Scientist: The target is a winged helix-turn-helix transcriptional regulator from Streptomyces, with this sequence: MGDAPSGATWGRVSHALFRAGRLHRVHAGTLLRRVGLYPGQEILLMLLWDEDHRAQADLIRALALDASTVTKMLQRLEQAGFITRSPSPTDRRASVVSLTDAGQALRDQVADLWHELEQDATTLLSEEETTAVTGILGKIEEGLQQRLPGDRDTDGPPARAEGSPRVG

The starting design is a 76-residue minibinder: DDDGDDLSEDQLDLLYARFMARRAAKNGDLEALERIARDIFALVAGSGFSPAERRFRRREFRRLYRSLVREIRRSQ

In silico complex, binder last:
């Protein structure tokens, strides 16, 4: 017998963060599917909306996903008609990824989805509550971040020496 | 097929955090970028990735982070 049932469960704030975060993630995925996207694909498209005609190797590096995962993402985006792939003119073994007209049009559609997500998430909040909850969540995030291990054994971002707690 | 579209939770967390880092840089917000960078290193450290994959992801993010900091400083 390890613990009491109440001792095995999260407290009120932890439970609320879990449920709200999970529903936010599920809702965002539902909105993305309305325009034919799965979570993560919109981030790849954002890189192309910022700079079209990018080498596939550059996209893999920018996303920091393994090559096979990015290749699957690109195949599905191509099958959906949002991108095309062609050989690089300077390296025939390299692929260049380009937006189609439909892929370009997704930029505004996704922006509209994010506005809808924000509206849906805050629909029961007053303006004051929206501002307050952002601040409260920021405090919770900062407190948790101070407890997490940092990248102390490698060349990570410099720890802030003054005015901030050390990460770690 | 659903298997082809499924990123793990660790993969999605890192992908979205890197997206937020780029957005912070575009907005010229170095303080936000520094906070997000700490989050990314913590996410990698607490992930289910192999040690080799964690090393790769830390290295790639350090490269991105330096680039984003330079971008902010040039714009200011």
């Amino acid at each position: 017998m390890g613990d009491a049932p109440s001792g095995a469960t999260w407290g009120r704030v932890s439970h609320a963060l879990f449920r709200a975060g999970r529903l936010h993630r599920v809702h965002a995925g539902t909105l993305l599917r309305r325009v034919g996207l799965y979570p993560g694909q919109e981030i790849l498209l954002m890189l192309l909306w910022d700079e079209d005609h990018r080498a596939q190797a550059d996209l893999i590096r920018a996303l920091a996903l393994d090559a096979s995962t990015v290749t699957k993402m690109l195949q599905r985006l191509e099958q959906a008609g949002f991108i095309t792939r062609s050989p690089s003119p300077t390296d025939r073994r390299a692929s260049v990824v380009s937006l189609t007209d439909a892929g370009q049009a997704l930029r505004d559609q996704v922006a509209d989805l994010w506005h809808e997500l924000e509206q849906d998430a805050t629909t029961l909040l007053s303006e004051e509550e929206t501002t307050a909850v952002t601040g409260i969540l920021g405090k919770i995030e900062e407190g948790l971040q101070q407890r997490l291990p940092g990248d102390r054994d490698t060349d990570g971002p410099p720890a802030r020496a003054e005015g901030s707690p050390r990460v770690g | 097929d659903d298997d082809g579209d499924d990123l793990s939770e660790d993969q999605l967390d890192l992908l979205y955090a890197r997206f937020m880092a780029r957005r912070a840089a575009k907005n010229g917000d170095l303080e936000a970028l520094e906070r997000i960078a700490r989050d990314i290193f913590a996410l990698v450290a607490g992930s289910g990735f192999s040690p080799a994959e964690r090393r790769f992801r830390r290295r790639e993010f350090r490269r991105l982070y330096r680039s984003l900091v330079r971008e902010i400083r040039r714009s200011q």

Where do the two meet?

Colleague: Mostly along the binder's first helix. There, binder Leu12, Leu15, Tyr16 and Phe19 cover a largely nonpolar patch made of target Pro39, Ile43, Met46 and Leu63, and Tyr16 also hydrogen-bonds to target Glu42. The binder's second helix lies near target Glu141, Gln145 and Leu148, while its third reaches the target's Ala64 loop and C-terminal tail. All the structures here, and every gain, loss or lack of change, are computed estimates rather than measurements.

Scientist: Each round makes a substitution in the baseline, the best design so far. What does L12A do to the starting design?

Colleague: It is predicted to diminish binding. Binder Leu12, in the first helix, rests against Pro39 in a target loop. With alanine there, the prediction cannot place the binder with confidence, so there are no new contacts to describe. A proline ring offers a nonpolar surface, and a likely explanation is that a methyl group is too short to cover it. The baseline keeps leucine.

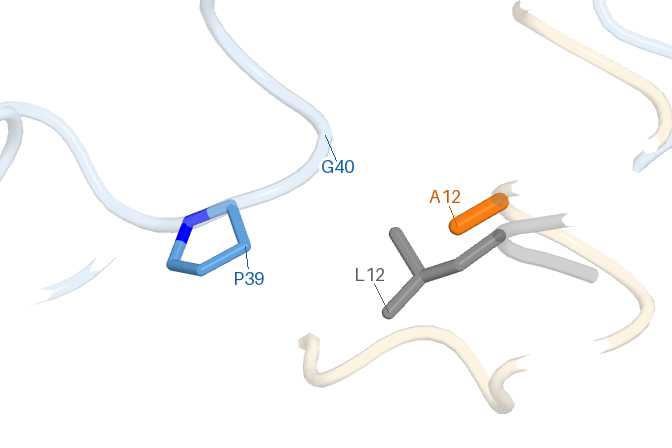
L12A is shown with target Pro39 and Gly40, with the old side chain in gray, the new one in orange and target residues in blue. Only one of the repeated predictions is pictured each time, with dashes for its possible hydrogen bonds; the discussion ignores those that don't recur across predictions.

Scientist: What about R63Y, in the binder's third helix?

Colleague: Predicted binding is essentially unchanged. Binder Arg63 sits close to target Arg61, putting like charges together. Tyrosine removes that pairing but finds no lasting contact of its own, while elsewhere binder Arg58 comes to lie against target Asp153. Any repulsion between the arginines may be mild, since water and salt screen exposed charges. The substitution is not kept.

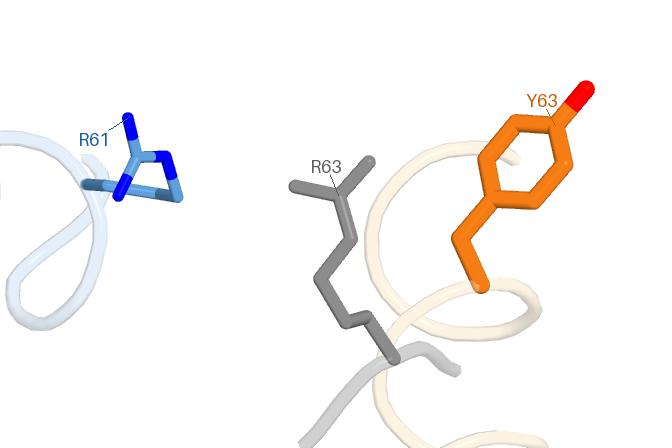
Binder substitution R63Y is shown beside target Arg61.

Scientist: And D39R, in the second helix?

Colleague: That is predicted to boost binding. Binder Asp39 hydrogen-bonds to target Gln145, but it also holds a negative charge near target Glu141. Arginine gives up the hydrogen bond and only brushes target Glu141, Gln145 and Leu148. With such light contact, the benefit probably comes from charge: a side chain that repels the glutamate is replaced by one that attracts it, and that attraction needs no close packing. D39R enters the baseline.

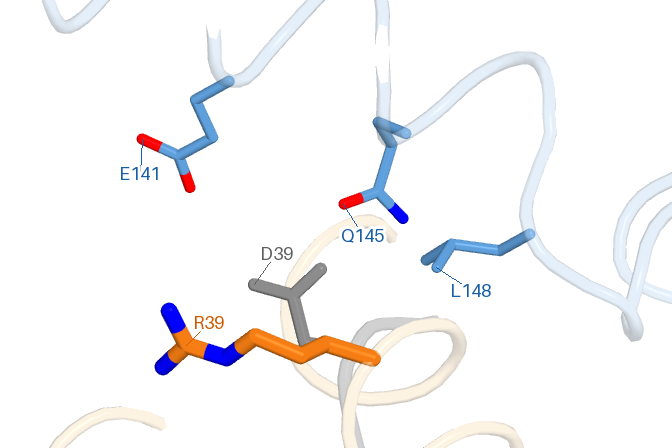
Binder substitution D39R is shown with target Glu141, Gln145 and Leu148.

Scientist: How does R63Y fare with Arg39 in place?

Colleague: It is predicted to be tolerated, with no advantage. In this baseline, binder Arg63 has no consistent contact with the target, and neither does the tyrosine. Even the approach to target Arg61 is not steady here, so there seems to be little to relieve. Arg63 stays.

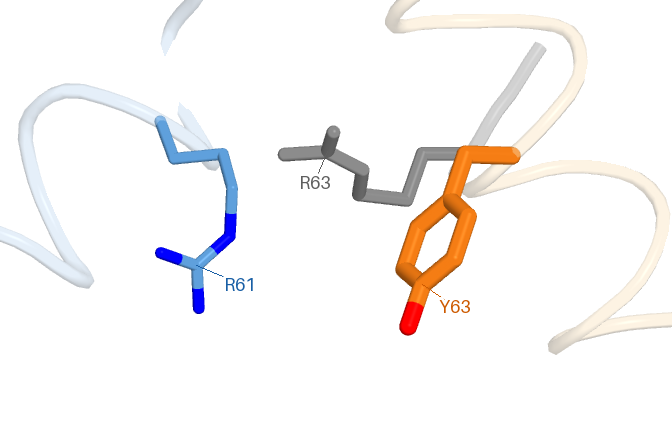
R63Y in the binder is drawn with target Arg61.

Scientist: What happens with F19H, in the first helix?

Colleague: The design is predicted to bind more tightly. Binder Phe19 lies against target Ile43 and Met46, and histidine keeps those same partners. Nearby, binder Arg22 gains a hydrogen bond to the backbone of target Ala62.

Scientist: Why would a more polar ring suit those nonpolar residues?

Colleague: The ring's own contacts don't explain it. Histidine is still flat and aromatic, so it can cover similar ground, and its smaller size might let Arg22, about a helical turn away, settle against the target backbone. That is only an inference. F19H is carried forward alongside D39R.

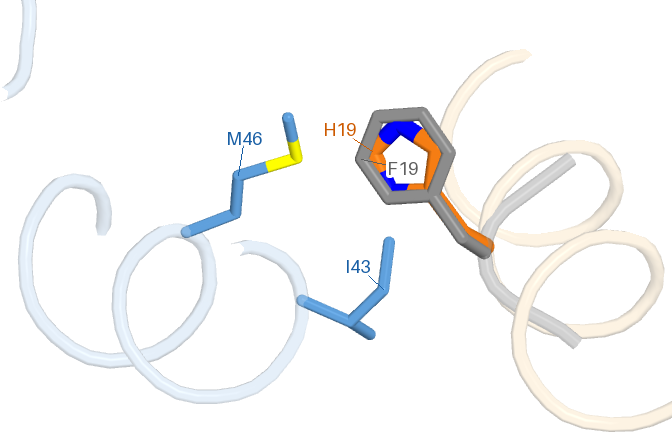
Binder substitution F19H is shown with target Ile43 and Met46.

Scientist: And R63Y on the baseline containing His19?

Colleague: The predicted effect is neutral. Neither arginine nor tyrosine at binder position 63 engages the target steadily. Elsewhere, binder Asp5 stops packing against target Arg76, with no evident cost. Across these backgrounds, position 63 appears indifferent to the choice between a positive charge and an aromatic ring. The baseline is unchanged.

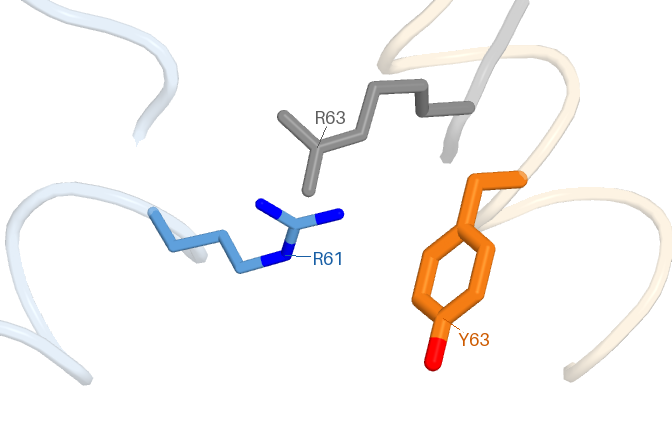
Target Arg61 is drawn alongside binder substitution R63Y.

Scientist: What does D13Q do in the first helix?

Colleague: It is predicted to leave binding about where it is. Binder Asp13 forms a salt bridge with target Arg25, which the uncharged glutamine does not replace with any stable contact. The binder also shifts: its Asp5 loses both packing and a salt bridge with target Arg76, while its Phe41 gains packing against target Gly156 and Pro157. The gains may offset the losses, or these salt bridges may be worth little. Asp13 is retained.

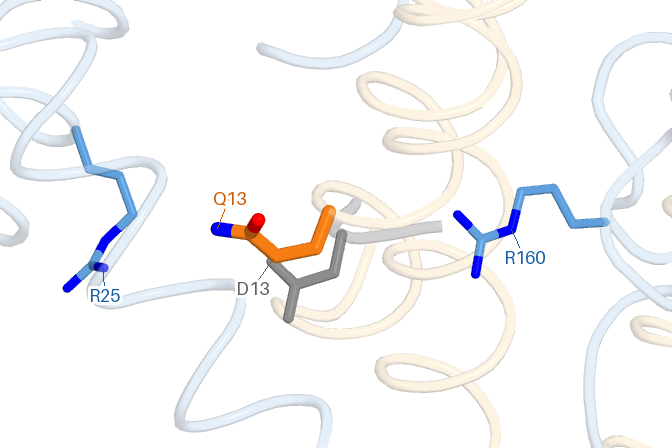
Binder substitution D13Q is shown with target Arg25 and Arg160.

Scientist: How about G4V, in the binder's N-terminal loop?

Colleague: No appreciable change in binding is predicted. Binder Gly4 has no persistent target contact in this comparison, and valine just grazes target Lys72. A branched side chain adds nonpolar surface and restricts the backbone, but such a glancing touch presumably buries too little to matter. Glycine remains.

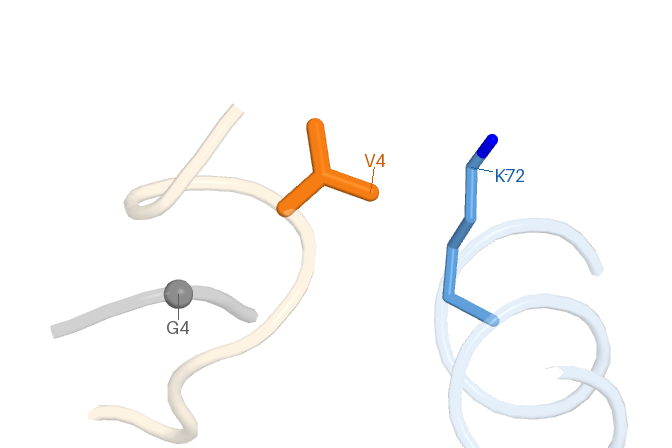
G4V is shown near target Lys72, with the old binder overlaid on the new pose.

Scientist: What comes of R57Q, in the third helix?

Colleague: It is predicted to stabilize the complex. Binder Arg57 hydrogen-bonds to the backbone of target Ala64, and glutamine preserves that bond. Its neighbor, binder Phe56, now packs against Ala64 too, while binder Asp5 loses its packing against target Arg76.

A backbone carbonyl can accept a hydrogen bond from a neutral amide, so arginine's charge is not required. The shorter glutamine may let the helix nestle against this loop, which would fit the new Phe56 contact. R57Q joins D39R and F19H in the baseline.

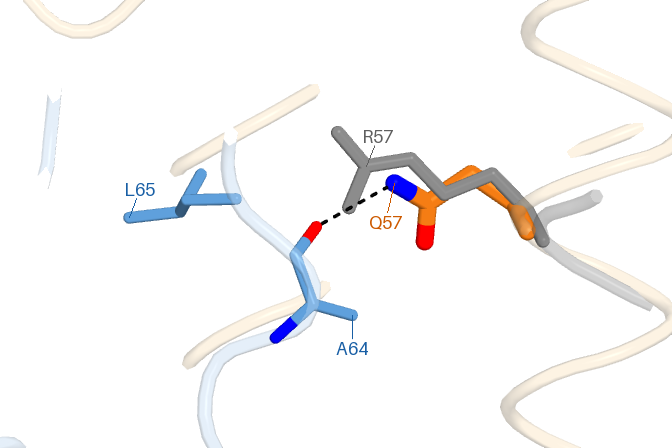
Binder substitution R57Q is shown with target Ala64 and Leu65.

Scientist: And A45T, in the second helix?

Colleague: The substitution is predicted to be tolerated, without a gain. Binder Ala45 makes no regular contact, whereas threonine reaches target Pro149. Binder Asp6 also picks up a salt bridge with target Lys72. These additions lie toward the edges of the site and may simply be too weak to register. The baseline keeps alanine.

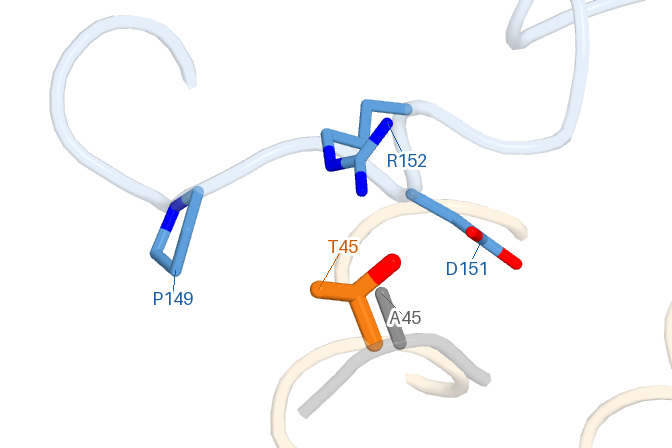
Binder substitution A45T is shown with target Pro149, Asp151 and Arg152.

Scientist: What does position 12 make of L12Y?

Colleague: Predicted binding stays about level. Binder Tyr12 keeps leucine's contact with target Pro39, extends over Gly40 and Ile43, and hydrogen-bonds to Glu42. However, the binder moves, and its His19 loses contact with target Ile43, so the larger ring may gain at its neighbor's expense. Taken with alanine, this suggests that position 12 needs enough bulk to cover Pro39, with no clear reward for going beyond leucine. Leu12 stays.

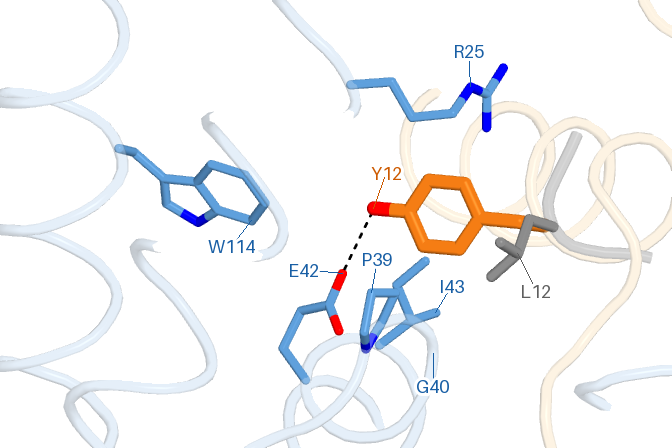
Binder substitution L12Y is shown with target Arg25, Pro39, Gly40, Glu42, Ile43 and Trp114.

Scientist: What about L30T, in the second helix?

Colleague: It has no clear effect on predicted binding. Neither leucine nor threonine at binder position 30 stays in touch with the target. Binder Ala45 gains packing against target Pro149, but that is some way along the helix and has no obvious link to the substitution. L30T is not adopted.

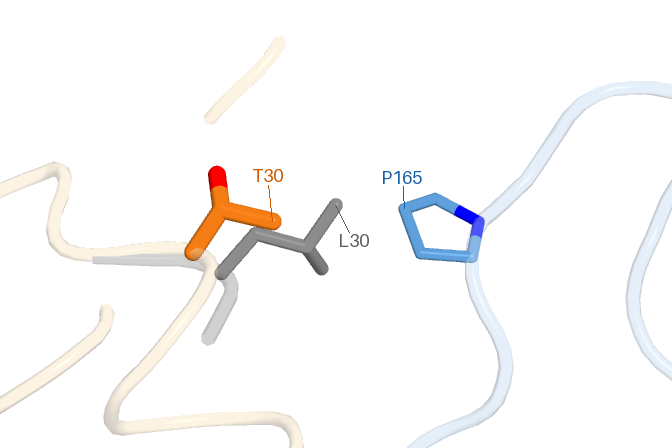
Binder substitution L30T is shown with target Pro165.

Scientist: And R73L, near the binder's C-terminus?

Colleague: The design is predicted to bind about as tightly as the baseline. Binder Arg73, late in the third helix, has no settled target partner, and leucine finds none either. The salt bridge between binder Asp6 and target Lys72 appears here too, again without a benefit. A nonpolar side chain generally helps only when it has a surface to bury against. Arginine is kept.

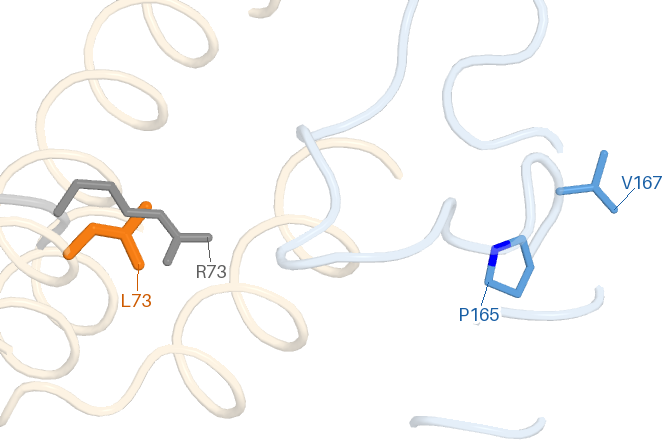
Binder substitution R73L is shown with target Pro165 and Val167.

Scientist: How does R62Q, also in the third helix, turn out?

Colleague: It is predicted to be tolerated, with binding much the same. Binder Arg62 lies against target Pro157 in this baseline. Glutamine loses that contact, and the binder's position shifts. Pro157 belongs to a tail rich in glycine, proline and charged residues, which is probably flexible, so this contact may be easy to give up. The baseline retains Arg62.

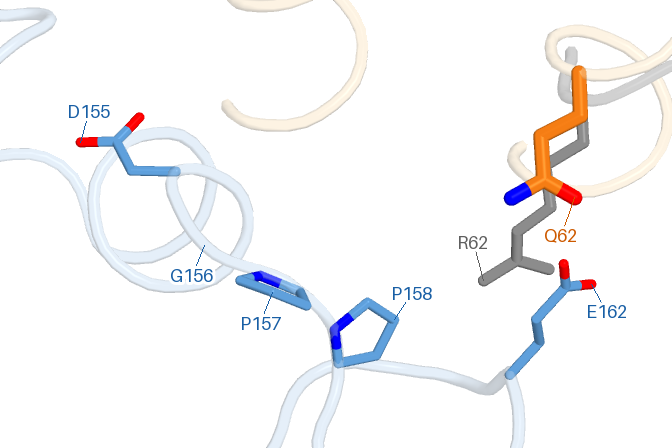
Binder substitution R62Q is shown with target Asp155, Gly156, Pro157, Pro158 and Glu162.

Scientist: What about R70W, farther along that helix?

Colleague: Its predicted effect is neutral. Neither binder Arg70 nor the tryptophan holds a contact with the target, so the large ring apparently has nothing there to cover. Binder Asp6 again pairs with target Lys72. Since that pairing accompanies several unrelated substitutions, it looks like variation in a mobile loop. R70W is left out.

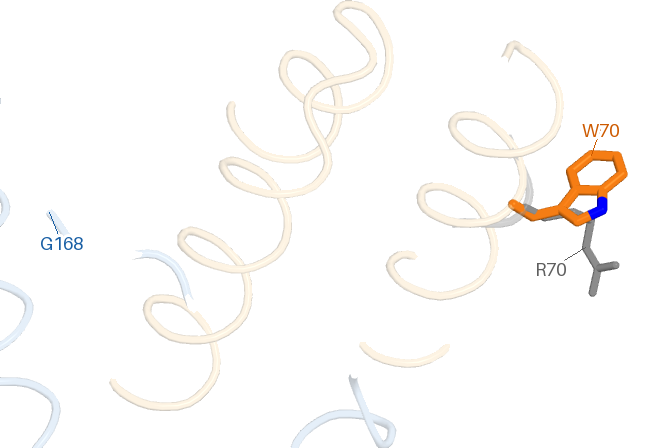
Binder substitution R70W is shown with target Gly168.

Scientist: And D13M, back in the first helix?

Colleague: The complex is predicted to be about as stable as before. Binder Asp13 gives up its salt bridge with target Arg25, and methionine makes no durable contact in return. The binder shifts, and its Ala42 gains packing against target Gln145. Both glutamine and methionine are tolerated, which suggests this salt bridge is dispensable, although the shifts make its contribution hard to isolate. Asp13 stays.

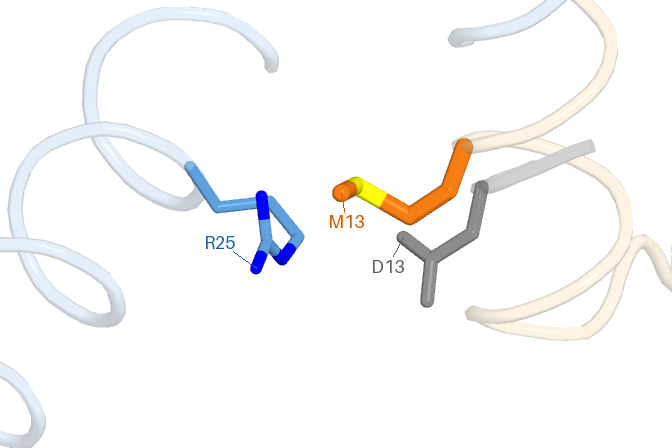
Binder substitution D13M is shown with target Arg25.

Scientist: Which design is the best overall?

Colleague: The one combining F19H, D39R and R57Q, which is predicted to bind far more tightly than the starting design. Its sequence is: DDDGDDLSEDQLDLLYARHMARRAAKNGDLEALERIARRIFALVAGSGFSPAERRFQRREFRRLYRSLVREIRRSQ

Its interface is modelled with confidence. Binder Arg39 now forms a salt bridge with target Glu141, consistent with the charge explanation. Binder Arg63 is again close to target Arg61, which also pairs with binder Glu60.

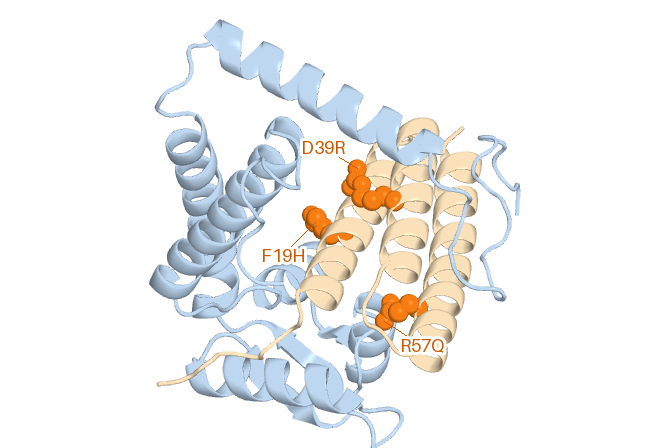
The whole final complex is shown with the target in pale blue, the binder in pale orange and the side chains that differ from the start as orange spheres.

Scientist: So what does this target want from a binder?

Colleague: The predictions favor a first helix that covers the target's nonpolar patch. Binder position 12 wants a substantial side chain, such as leucine, against target Pro39, and position 19 favors histidine over phenylalanine against target Ile43 and Met46. Binder Leu15, Tyr16, Arg18 and Arg22 complete that face, though no round tests them. Around it, the predictions favor a positive side chain at binder position 39, facing target Glu141, and a neutral hydrogen-bond donor such as glutamine at position 57, facing the backbone of target Ala64.

They argue against shrinking position 12 to alanine or placing an acidic side chain beside target Glu141. They show no reward for adding nonpolar bulk where it finds no partner, or for collecting peripheral contacts with the target's Lys72 and Pro149.